Biochemist: The target is the small subunit of bacterial 3-isopropylmalate dehydratase: MTATPAVPSESTPISGRSWKLGHDIDTDQIIPSQYLVLGSLTQMATHCLETQRTDFAAQCQPGDIVVAGRNFGCGSSREQAPVVLKTLGVGAIVALGYARIFARNAINNALPVIVLPEAEDIPDGHRLSIVLAAGVLNDLDNGRTWKFEPITGLPGKILEAGGLINYLRAEQSA

The starting nanobody is: QVQLVESGGGLVQVGGSLRLSCVVSGSVSNIKFMGWYRQAPGKRREMVADINFFGEAEYAGSVKGRFTISRDNAKKTSYLQMNNVKPEDTGVYYCRLFATGIYWGQGTQVTVSS

Predicted starting complex, target first:
């Protein structure tokens, strides 16, 4: 390598289109179990959320935001669920709440999960801007702004490192 | 119309190296995944390597450590660097693209001579 890699901008907001879902979206709805036998993550990801939003995997753009209700990621502790969302380029999930194991797996794979009591107020298809460190979510299409509790402590450090493996590698090198 | 054109296939000796290229032509945006798959005679088409928009790669266990996938988003091109090839690597190598749908190239033959 002939140059030092650029340090990522910590102030860069997560920006993307909202993909609104309902309540109790379980891991089978995120990635149906029939596709877990496929040979790769990218093959599985083409089926992500296909029973909820048929066109999600094909139309999702890097930075897009999944908006959901309560208990997102419930059901089995299917580690592939947050990973397929991340590999499609989902920038963050915004929901009323999460199954505990799903949220942990998402953070470990560098996928931000945001708890927002007002998540149901976010319209489908709107352009959103999220500043994680500030705990601010803006709807760029209607000008509404919401506050959320920033992700801090160990989960925050894991996100900043780009996932659990990266975090552990950095700790051992220190 | 989207077309995927593979190149770089051919005959290679055991232990040798070969570099495959896949150029995507036509009007396509938001290329989420690019990958290389292979098919030996009488077998199913199987994943060799996949790479997402962020450059994160995944490999079949049989090629990990020997093959490297990369992509150039500006040129809409993916590459498969095949090192230390084995007879088991012989087959037709297909480029795969996921964007608005799944697209496949026509394939390029790789033959590992022993």
């Amino acid at each position: 390598m002939t140059a030092t890699p650029a340090v990522p901008s910590e102030s860069t907001p997560i920006s993307g289109r909202s993909w609104k879902l309902g309540h109790d979206i379980d891991t089978d709805q995120i990635i149906p179990s029939q596709y877990l036998v496929l040979g790769s993550l990218t093959q599985m990801a083409t089926h992500c959320l296909e029973t909820q939003r048929t066109d999600f995997a094909a139309q999702c753009q890097p930075g897009d935001i999944v908006v959901a209700g309560r208990n997102f990621g419930c059901g089995s502790s299917r580690e592939q669920a947050p990973v397929v969302l991340k590999t499609l380029g989902v920038g963050a999930i915004v929901a009323l709440g999460y199954a505990r194991i799903f949220a942990r797996n998402a953070i470990n794979n560098a996928l931000p999960v945001i708890v927002l009591p007002e998540a149901e107020d976010i319209p489908d298809g709107h352009r959103l801007s999220i500043v994680l460190a500030a705990g601010v979510l803006n709807d760029l299409d209607n000008g509404r702004t919401w506050k959320f509790e920033p992700i801090t402590g160990l989960p925050g450090k894991i996100l900043e490192a780009g996932g659990l493996i990266n975090y552990l590698r950095a700790e051992q090198s220190a | 119309q989207v077309q995927l054109v593979e190149s770089g296939g051919g005959l290679v000796q055991v232990g040798g190296s070969l570099r495959l290229s896949c150029v995507v032509s036509g009007s396509v945006s938001n290329i989420k995944f690019m990958g290389w798959y292979r098919q030996a005679p009488g077998k199913r088409r199987e994943m060799v390597a996949d790479i997402n928009f962020f450059g994160e790669a995944e490999y079949a266990g049989s090629v990990k450590g020997r093959f490297t996938i990369s992509r150039d988003n500006a040129k809409k091109t993916s590459y498969l660097q095949m090192n230390n090839v084995k007879p088991e690597d012989t087959g037709v190598y297909y480029c795969r693209l996921f964007a608005t749908g799944i697209y496949w190239g026509q394939g390029t033959q790789v033959t590992v001579s022993s």

How does it sit?

Structural biologist: All structures and binding effects here are computed, not measured. Numbering runs sequentially along each chain. In CDR1, Lys32 hydrogen-bonds to the target backbone at Ala57, Ala58 and Cys60, while Phe33 lies against target helices around Thr42 and Thr87. In CDR2, Asp50 hydrogen-bonds to target Ser40 and Thr42, and Phe53 and Phe54 rest on loops. CDR3's Phe98 covers target Thr46, Ala57 and Ala58.

Biochemist: Could Phe53Tyr + Glu56Asp + Thr100Ser cost the binder some grip?

Structural biologist: No, the predicted grip tightens, making this the incumbent. Tyr53 still rests on target Pro62, position 56 has no steady partner, and 100 still grazes target Ala58. Binder Lys32 gains target Leu88, while framework Tyr37 loses target Gln43. No single mutation clearly explains the gain.

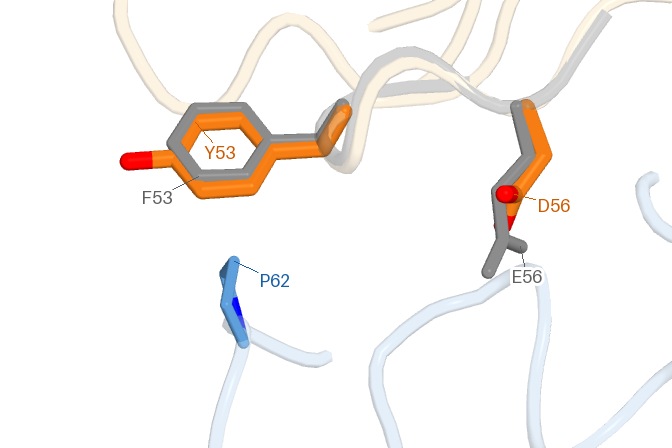
Phe53Tyr + Glu56Asp near target Pro62, with old side chains gray, new ones orange and target residues blue. Dashes in these pictures mark polar contacts in a single prediction; the discussion ignores those that don't recur across predictions.

Biochemist: How does Asn30Gln + Ala99Ile + Ile102Asp affect the bound state?

Structural biologist: The modelled complex is stabilised, so these mutations carry forward. Gln30 trades target Cys60 and Gln61 for Pro62; positions 99 and 102 remain peripheral. Binder Phe33 loses some packing, but Asp56 forms a salt bridge with target Lys86 and binder Arg96 hydrogen-bonds to target Thr42, so the benefit may be indirect.

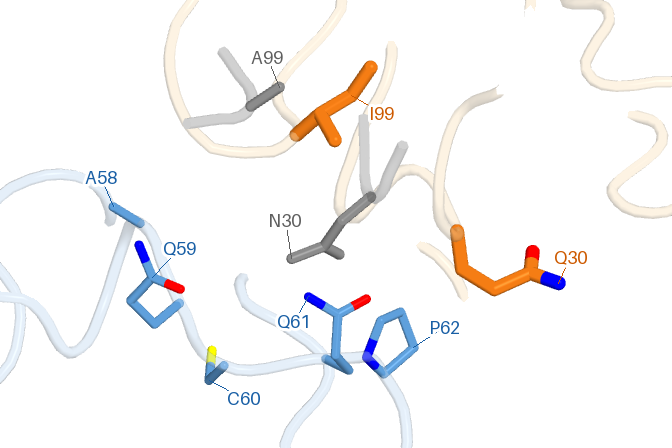
Asn30Gln + Ala99Ile beside target Ala58 through Pro62.

Biochemist: Does Arg96Tyr + Phe98Glu + Ile99Met weaken binding?

Structural biologist: Yes, predicted binding drops sharply, with no reliable pose. These CDR3 mutations remove the arginine bonded to target Thr42 and put a charge where a ring covered target Thr46, Ala57 and Leu88, plausibly a poor match for that largely nonpolar patch.

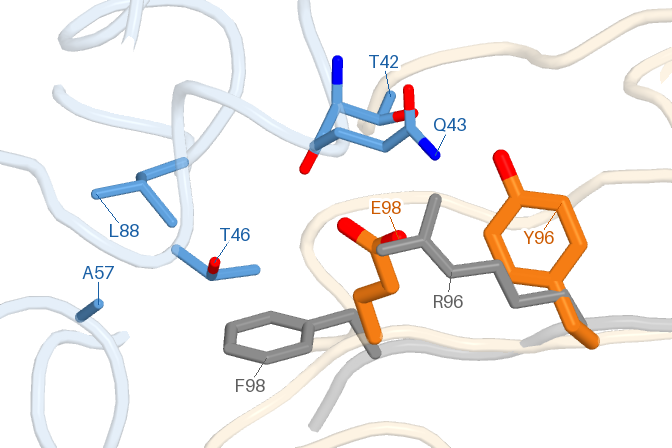
Phe98Glu + Arg96Tyr overlaid on the earlier pose, near target Thr42, Thr46 and Ala57.

Biochemist: Is Phe33Leu + Asp50Glu + Phe54Leu an improvement over the incumbent?

Structural biologist: No, it's a large predicted setback. The longer Glu50 reaches the target backbone at Leu41 and Thr42, Leu33 adds target Leu41, and Leu54 loses target Gly89. The binder shifts, and its Lys32 loses bonds to target Ala57 and Ala58. New hydrogen bonds apparently fail to compensate.

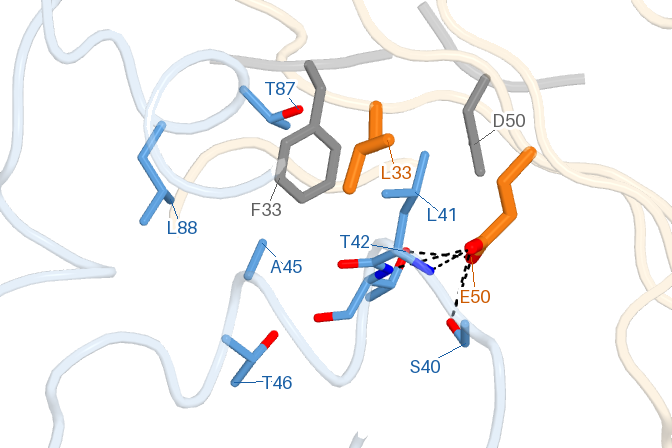
Phe33Leu + Asp50Glu near target Ser40, Leu41, Thr42 and Thr87.

Biochemist: Is Phe54Tyr affinity-enhancing, reducing or neutral?

Structural biologist: Affinity-enhancing, by prediction, and it joins the incumbent. The ring stays against target Lys86 and Gly89 and adds a hydrogen bond to the Gly89 backbone. The hydroxyl probably satisfies an exposed loop group without sacrificing packing. Framework Met47 also regains target Ser40.

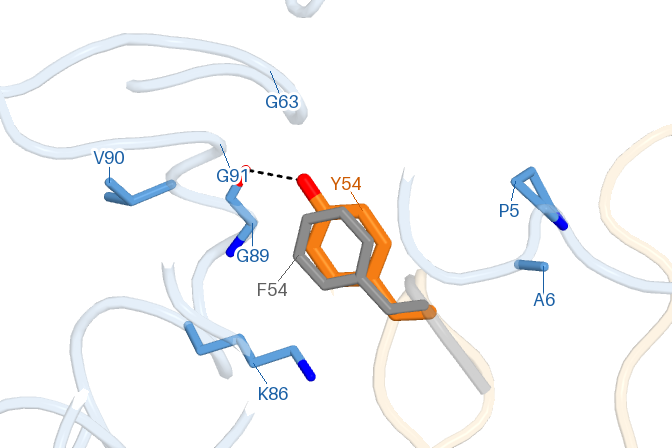
Phe54Tyr near target Lys86 and Gly89.

Biochemist: Can Phe33Tyr + Phe98Ile + Ser100Phe out-bind the incumbent?

Structural biologist: No, it is predicted to fall far short. The nanobody docks differently: residues 33 and 98 leave their helical patch for the area around target Ile165, and Phe100 settles near target Glu79 and Gln80. The original fit seems disrupted.

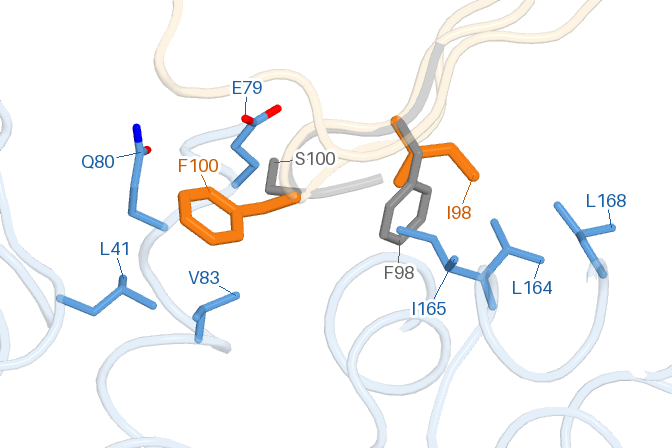
Ser100Phe + Phe98Ile near target Glu79, Gln80 and Ile165, with the old binder overlaid on the new pose.

Biochemist: Could Lys32Arg + Phe33Tyr + Gly55Tyr loosen the grip?

Structural biologist: Yes, the computed grip loosens greatly, and no dependable pose emerges. Gly55 has no steady partner in the incumbent, but Lys32 holds the target backbone and Phe33 meets target Thr42 and Thr87. Larger groups may not fit there.

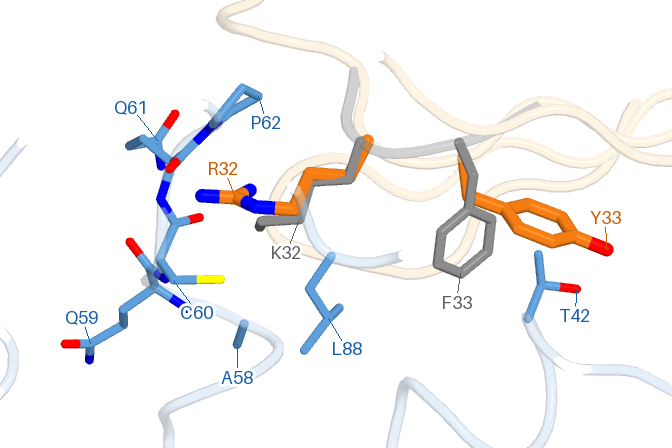
Lys32Arg + Phe33Tyr overlaid on the earlier pose, near target Thr42, Cys60 and Leu88.

Biochemist: What does Glu58Leu do to the bound state?

Structural biologist: It is strongly destabilised in the model. Leucine still touches target Leu41 but loses glutamate's bond to that backbone and its contact with target Ser40. Binder Asn52 also leaves target Thr87. This spot at the start of a helix probably prefers a hydrogen-bond acceptor.

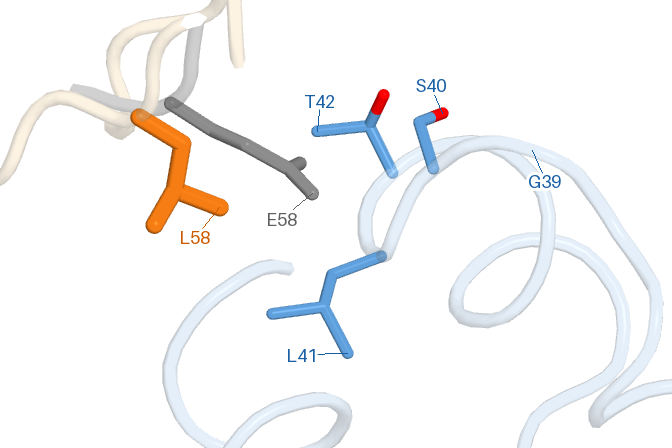
Glu58Leu beside target Ser40 and Leu41.

Biochemist: Does Phe33Tyr + Asp50Phe + Ser100Pro weaken binding?

Structural biologist: Yes, severely in the prediction, leaving the pose uncertain. Phenylalanine cannot replace aspartate's bonds to target Ser40 and Thr42, Tyr33 adds a hydroxyl at a packed site, and proline may distort CDR3. Any could contribute.

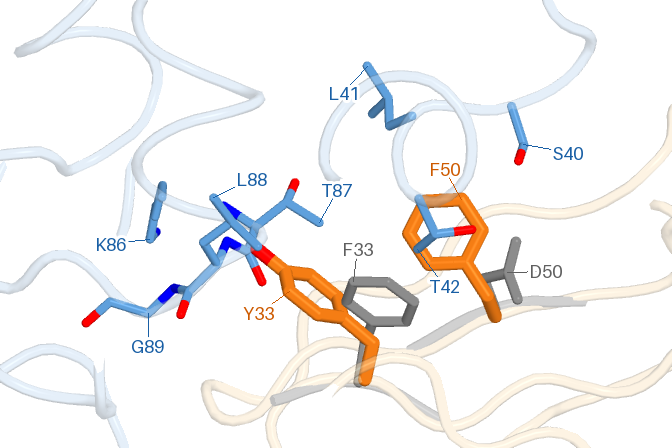
Phe33Tyr + Asp50Phe overlaid on the earlier pose, near target Ser40, Thr42 and Thr87.

Biochemist: Does Gly55Leu + Glu58Ala + Arg96Leu improve on the incumbent?

Structural biologist: No, expected binding is much poorer. Ala58 loses target Ser40 and Leu41, Leu96 loses target Thr42, and Leu55 finds no partner. A new bond from framework Tyr37 to target Ser40 seems insufficient to replace those polar contacts.

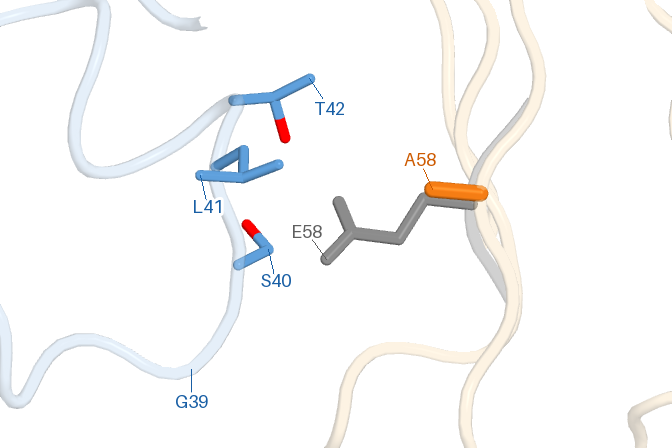
Glu58Ala beside target Ser40 and Leu41.

Biochemist: How would you categorise Asp50Ile + Tyr53Trp + Arg96Leu?

Structural biologist: Strongly affinity-reducing, as modelled. Trp53 stays on target Pro62, while Ile50 and Leu96 touch target Thr42 without the former hydrogen bonds. Binder Glu58 loses its backbone bond too. Although framework Tyr37 gains bonds to target Ser40 and Thr42, hydrocarbon seems ill suited to these hydroxyl-bearing residues.

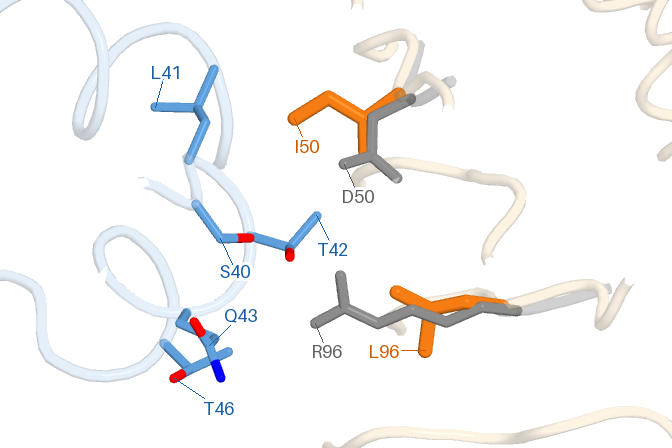
Asp50Ile + Arg96Leu near target Ser40 and Thr42.

Biochemist: Can Asn52Lys + Tyr53Asp + Asp56Pro out-bind the incumbent?

Structural biologist: No, predicted binding falls far short, without a trustworthy pose. This step replaces the CDR2 side chains lying against target Thr87 and Pro62 and removes the salt bridge to target Lys86. Their separate costs are unknown.

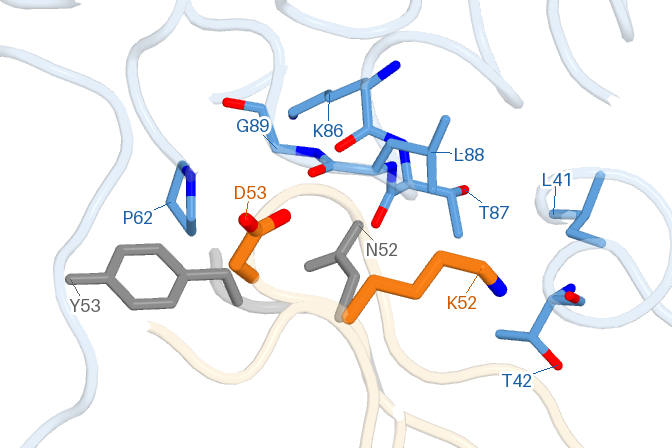
Asn52Lys + Tyr53Asp overlaid on the earlier pose, near target Pro62 and Thr87.

Biochemist: Could Gly55Ser cost some grip?

Structural biologist: No, the modelled grip stays about the same. Neither residue steadily contacts the target, which may explain the tolerance. The incumbent keeps glycine.

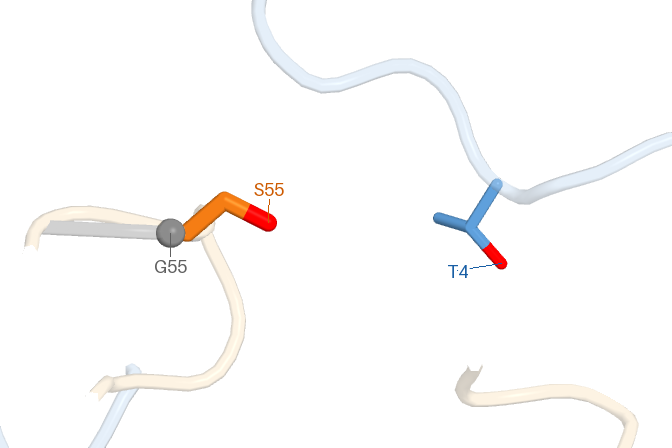
Gly55Ser with target Thr4.

Biochemist: How does Tyr53Thr affect the bound state?

Structural biologist: The computed complex is destabilised. Both side chains touch target Pro62, so the contacts alone don't explain it. An aromatic face may cover the proline ring better than small threonine can.

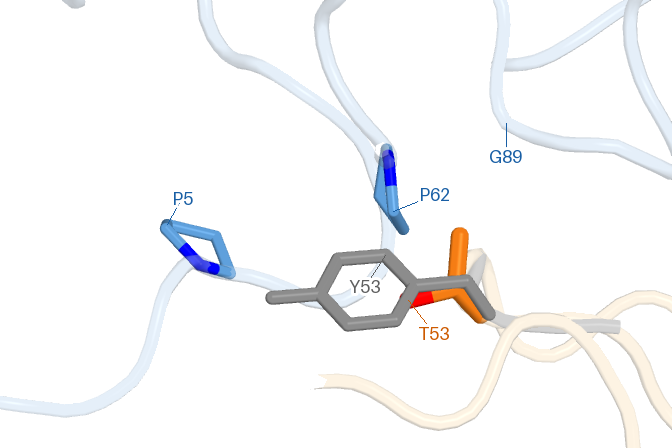
Tyr53Thr near target Pro5, Pro62 and Gly89.

Biochemist: Does Ser29Glu + Tyr53Phe + Tyr54Phe weaken binding?

Structural biologist: Yes, it is predicted to. Position 29 still only brushes target Gln61 and both rings keep their packing, but Phe54 lacks the bond to target Gly89. That fits the earlier gain from Phe54Tyr alone, though the other mutations may contribute.

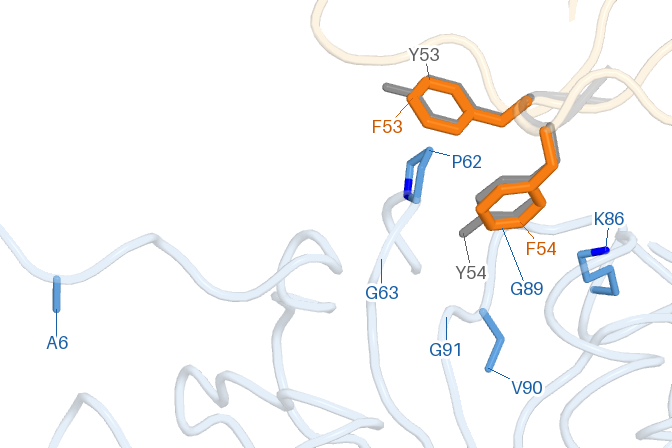
Tyr54Phe + Tyr53Phe near target Pro62, Lys86 and Gly89.

Biochemist: Is Arg96Pro an improvement?

Structural biologist: No, it's a major predicted loss, with no convincing pose. Proline cannot supply arginine's bond to target Thr42, and its constrained backbone may also disturb the base of CDR3.

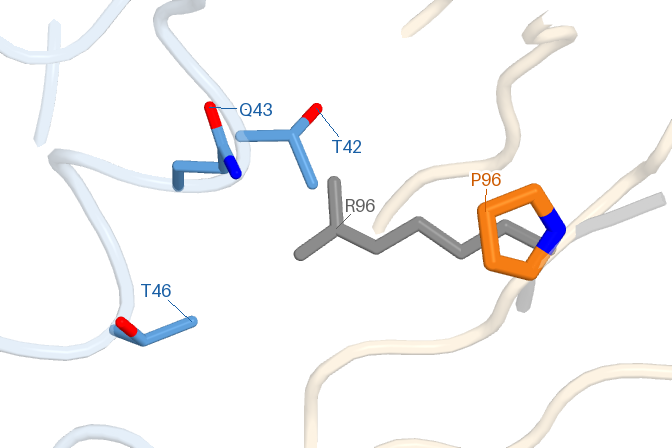
Arg96Pro overlaid on the earlier pose, near target Thr42, Gln43 and Thr46.

Biochemist: Which category fits Tyr53Gln + Tyr54Phe + Ile99Ala?

Structural biologist: Markedly affinity-reducing in the prediction. Gln53 keeps target Pro62 and bonds to the target's Leu88 backbone, but Phe54 loses its bond to target Gly89. Ala99 no longer grazes target Ala57, and binder Lys32 loses its bond there. These losses plausibly outweigh the new contacts.

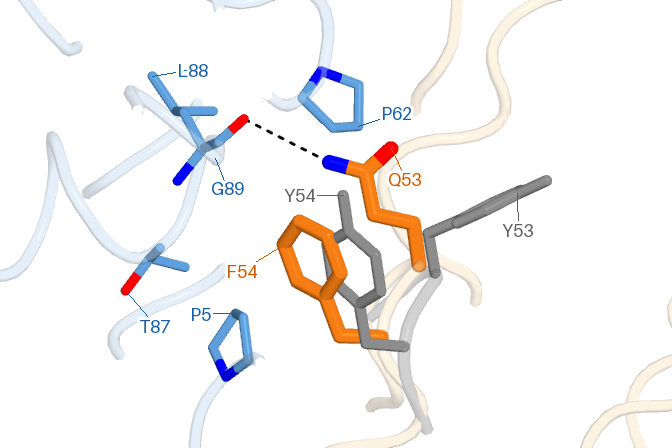
Tyr54Phe + Tyr53Gln near target Pro62, Leu88 and Gly89, with the old binder overlaid on the new pose.

Biochemist: Which design is best overall?

Structural biologist: The one carrying Asn30Gln + Phe53Tyr + Phe54Tyr + Glu56Asp + Ala99Ile + Thr100Ser + Ile102Asp. It has a confidently modelled interface and far better predicted binding than the start: QVQLVESGGGLVQVGGSLRLSCVVSGSVSQIKFMGWYRQAPGKRREMVADINYYGDAEYAGSVKGRFTISRDNAKKTSYLQMNNVKPEDTGVYYCRLFISGDYWGQGTQVTVSS

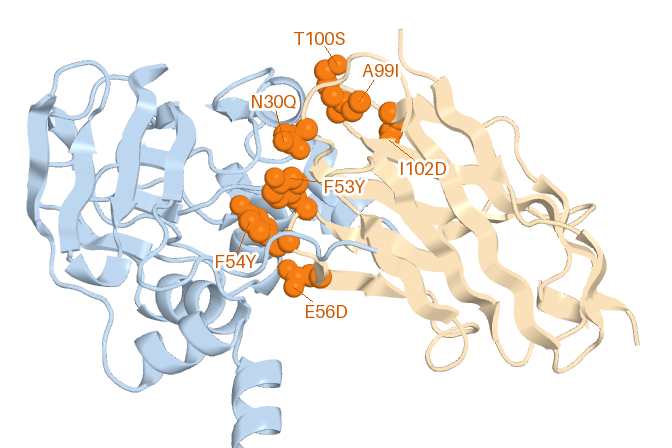
The final complex, with target pale blue, binder pale orange and side chains that differ from the start as orange spheres.

Biochemist: What does this target want from a binder?

Structural biologist: The predictions favour hydrogen-bonding partners for target Ser40, Leu41 and Thr42, supplied by binder Asp50, Glu58 and Arg96. They favour an aromatic ring at 53 over target Pro62, and tyrosine at 54 reaching the target's Gly89 backbone. Binder Lys32 holding the target backbone, Phe33 and Phe98 against the helices, and Asp56 opposite target Lys86 also look worth keeping, although that evidence comes from combined mutations. Position 55 tolerates serine. The predictions discourage replacing the polar anchors with hydrophobic side chains, shrinking the ring at 53, or putting proline at 96.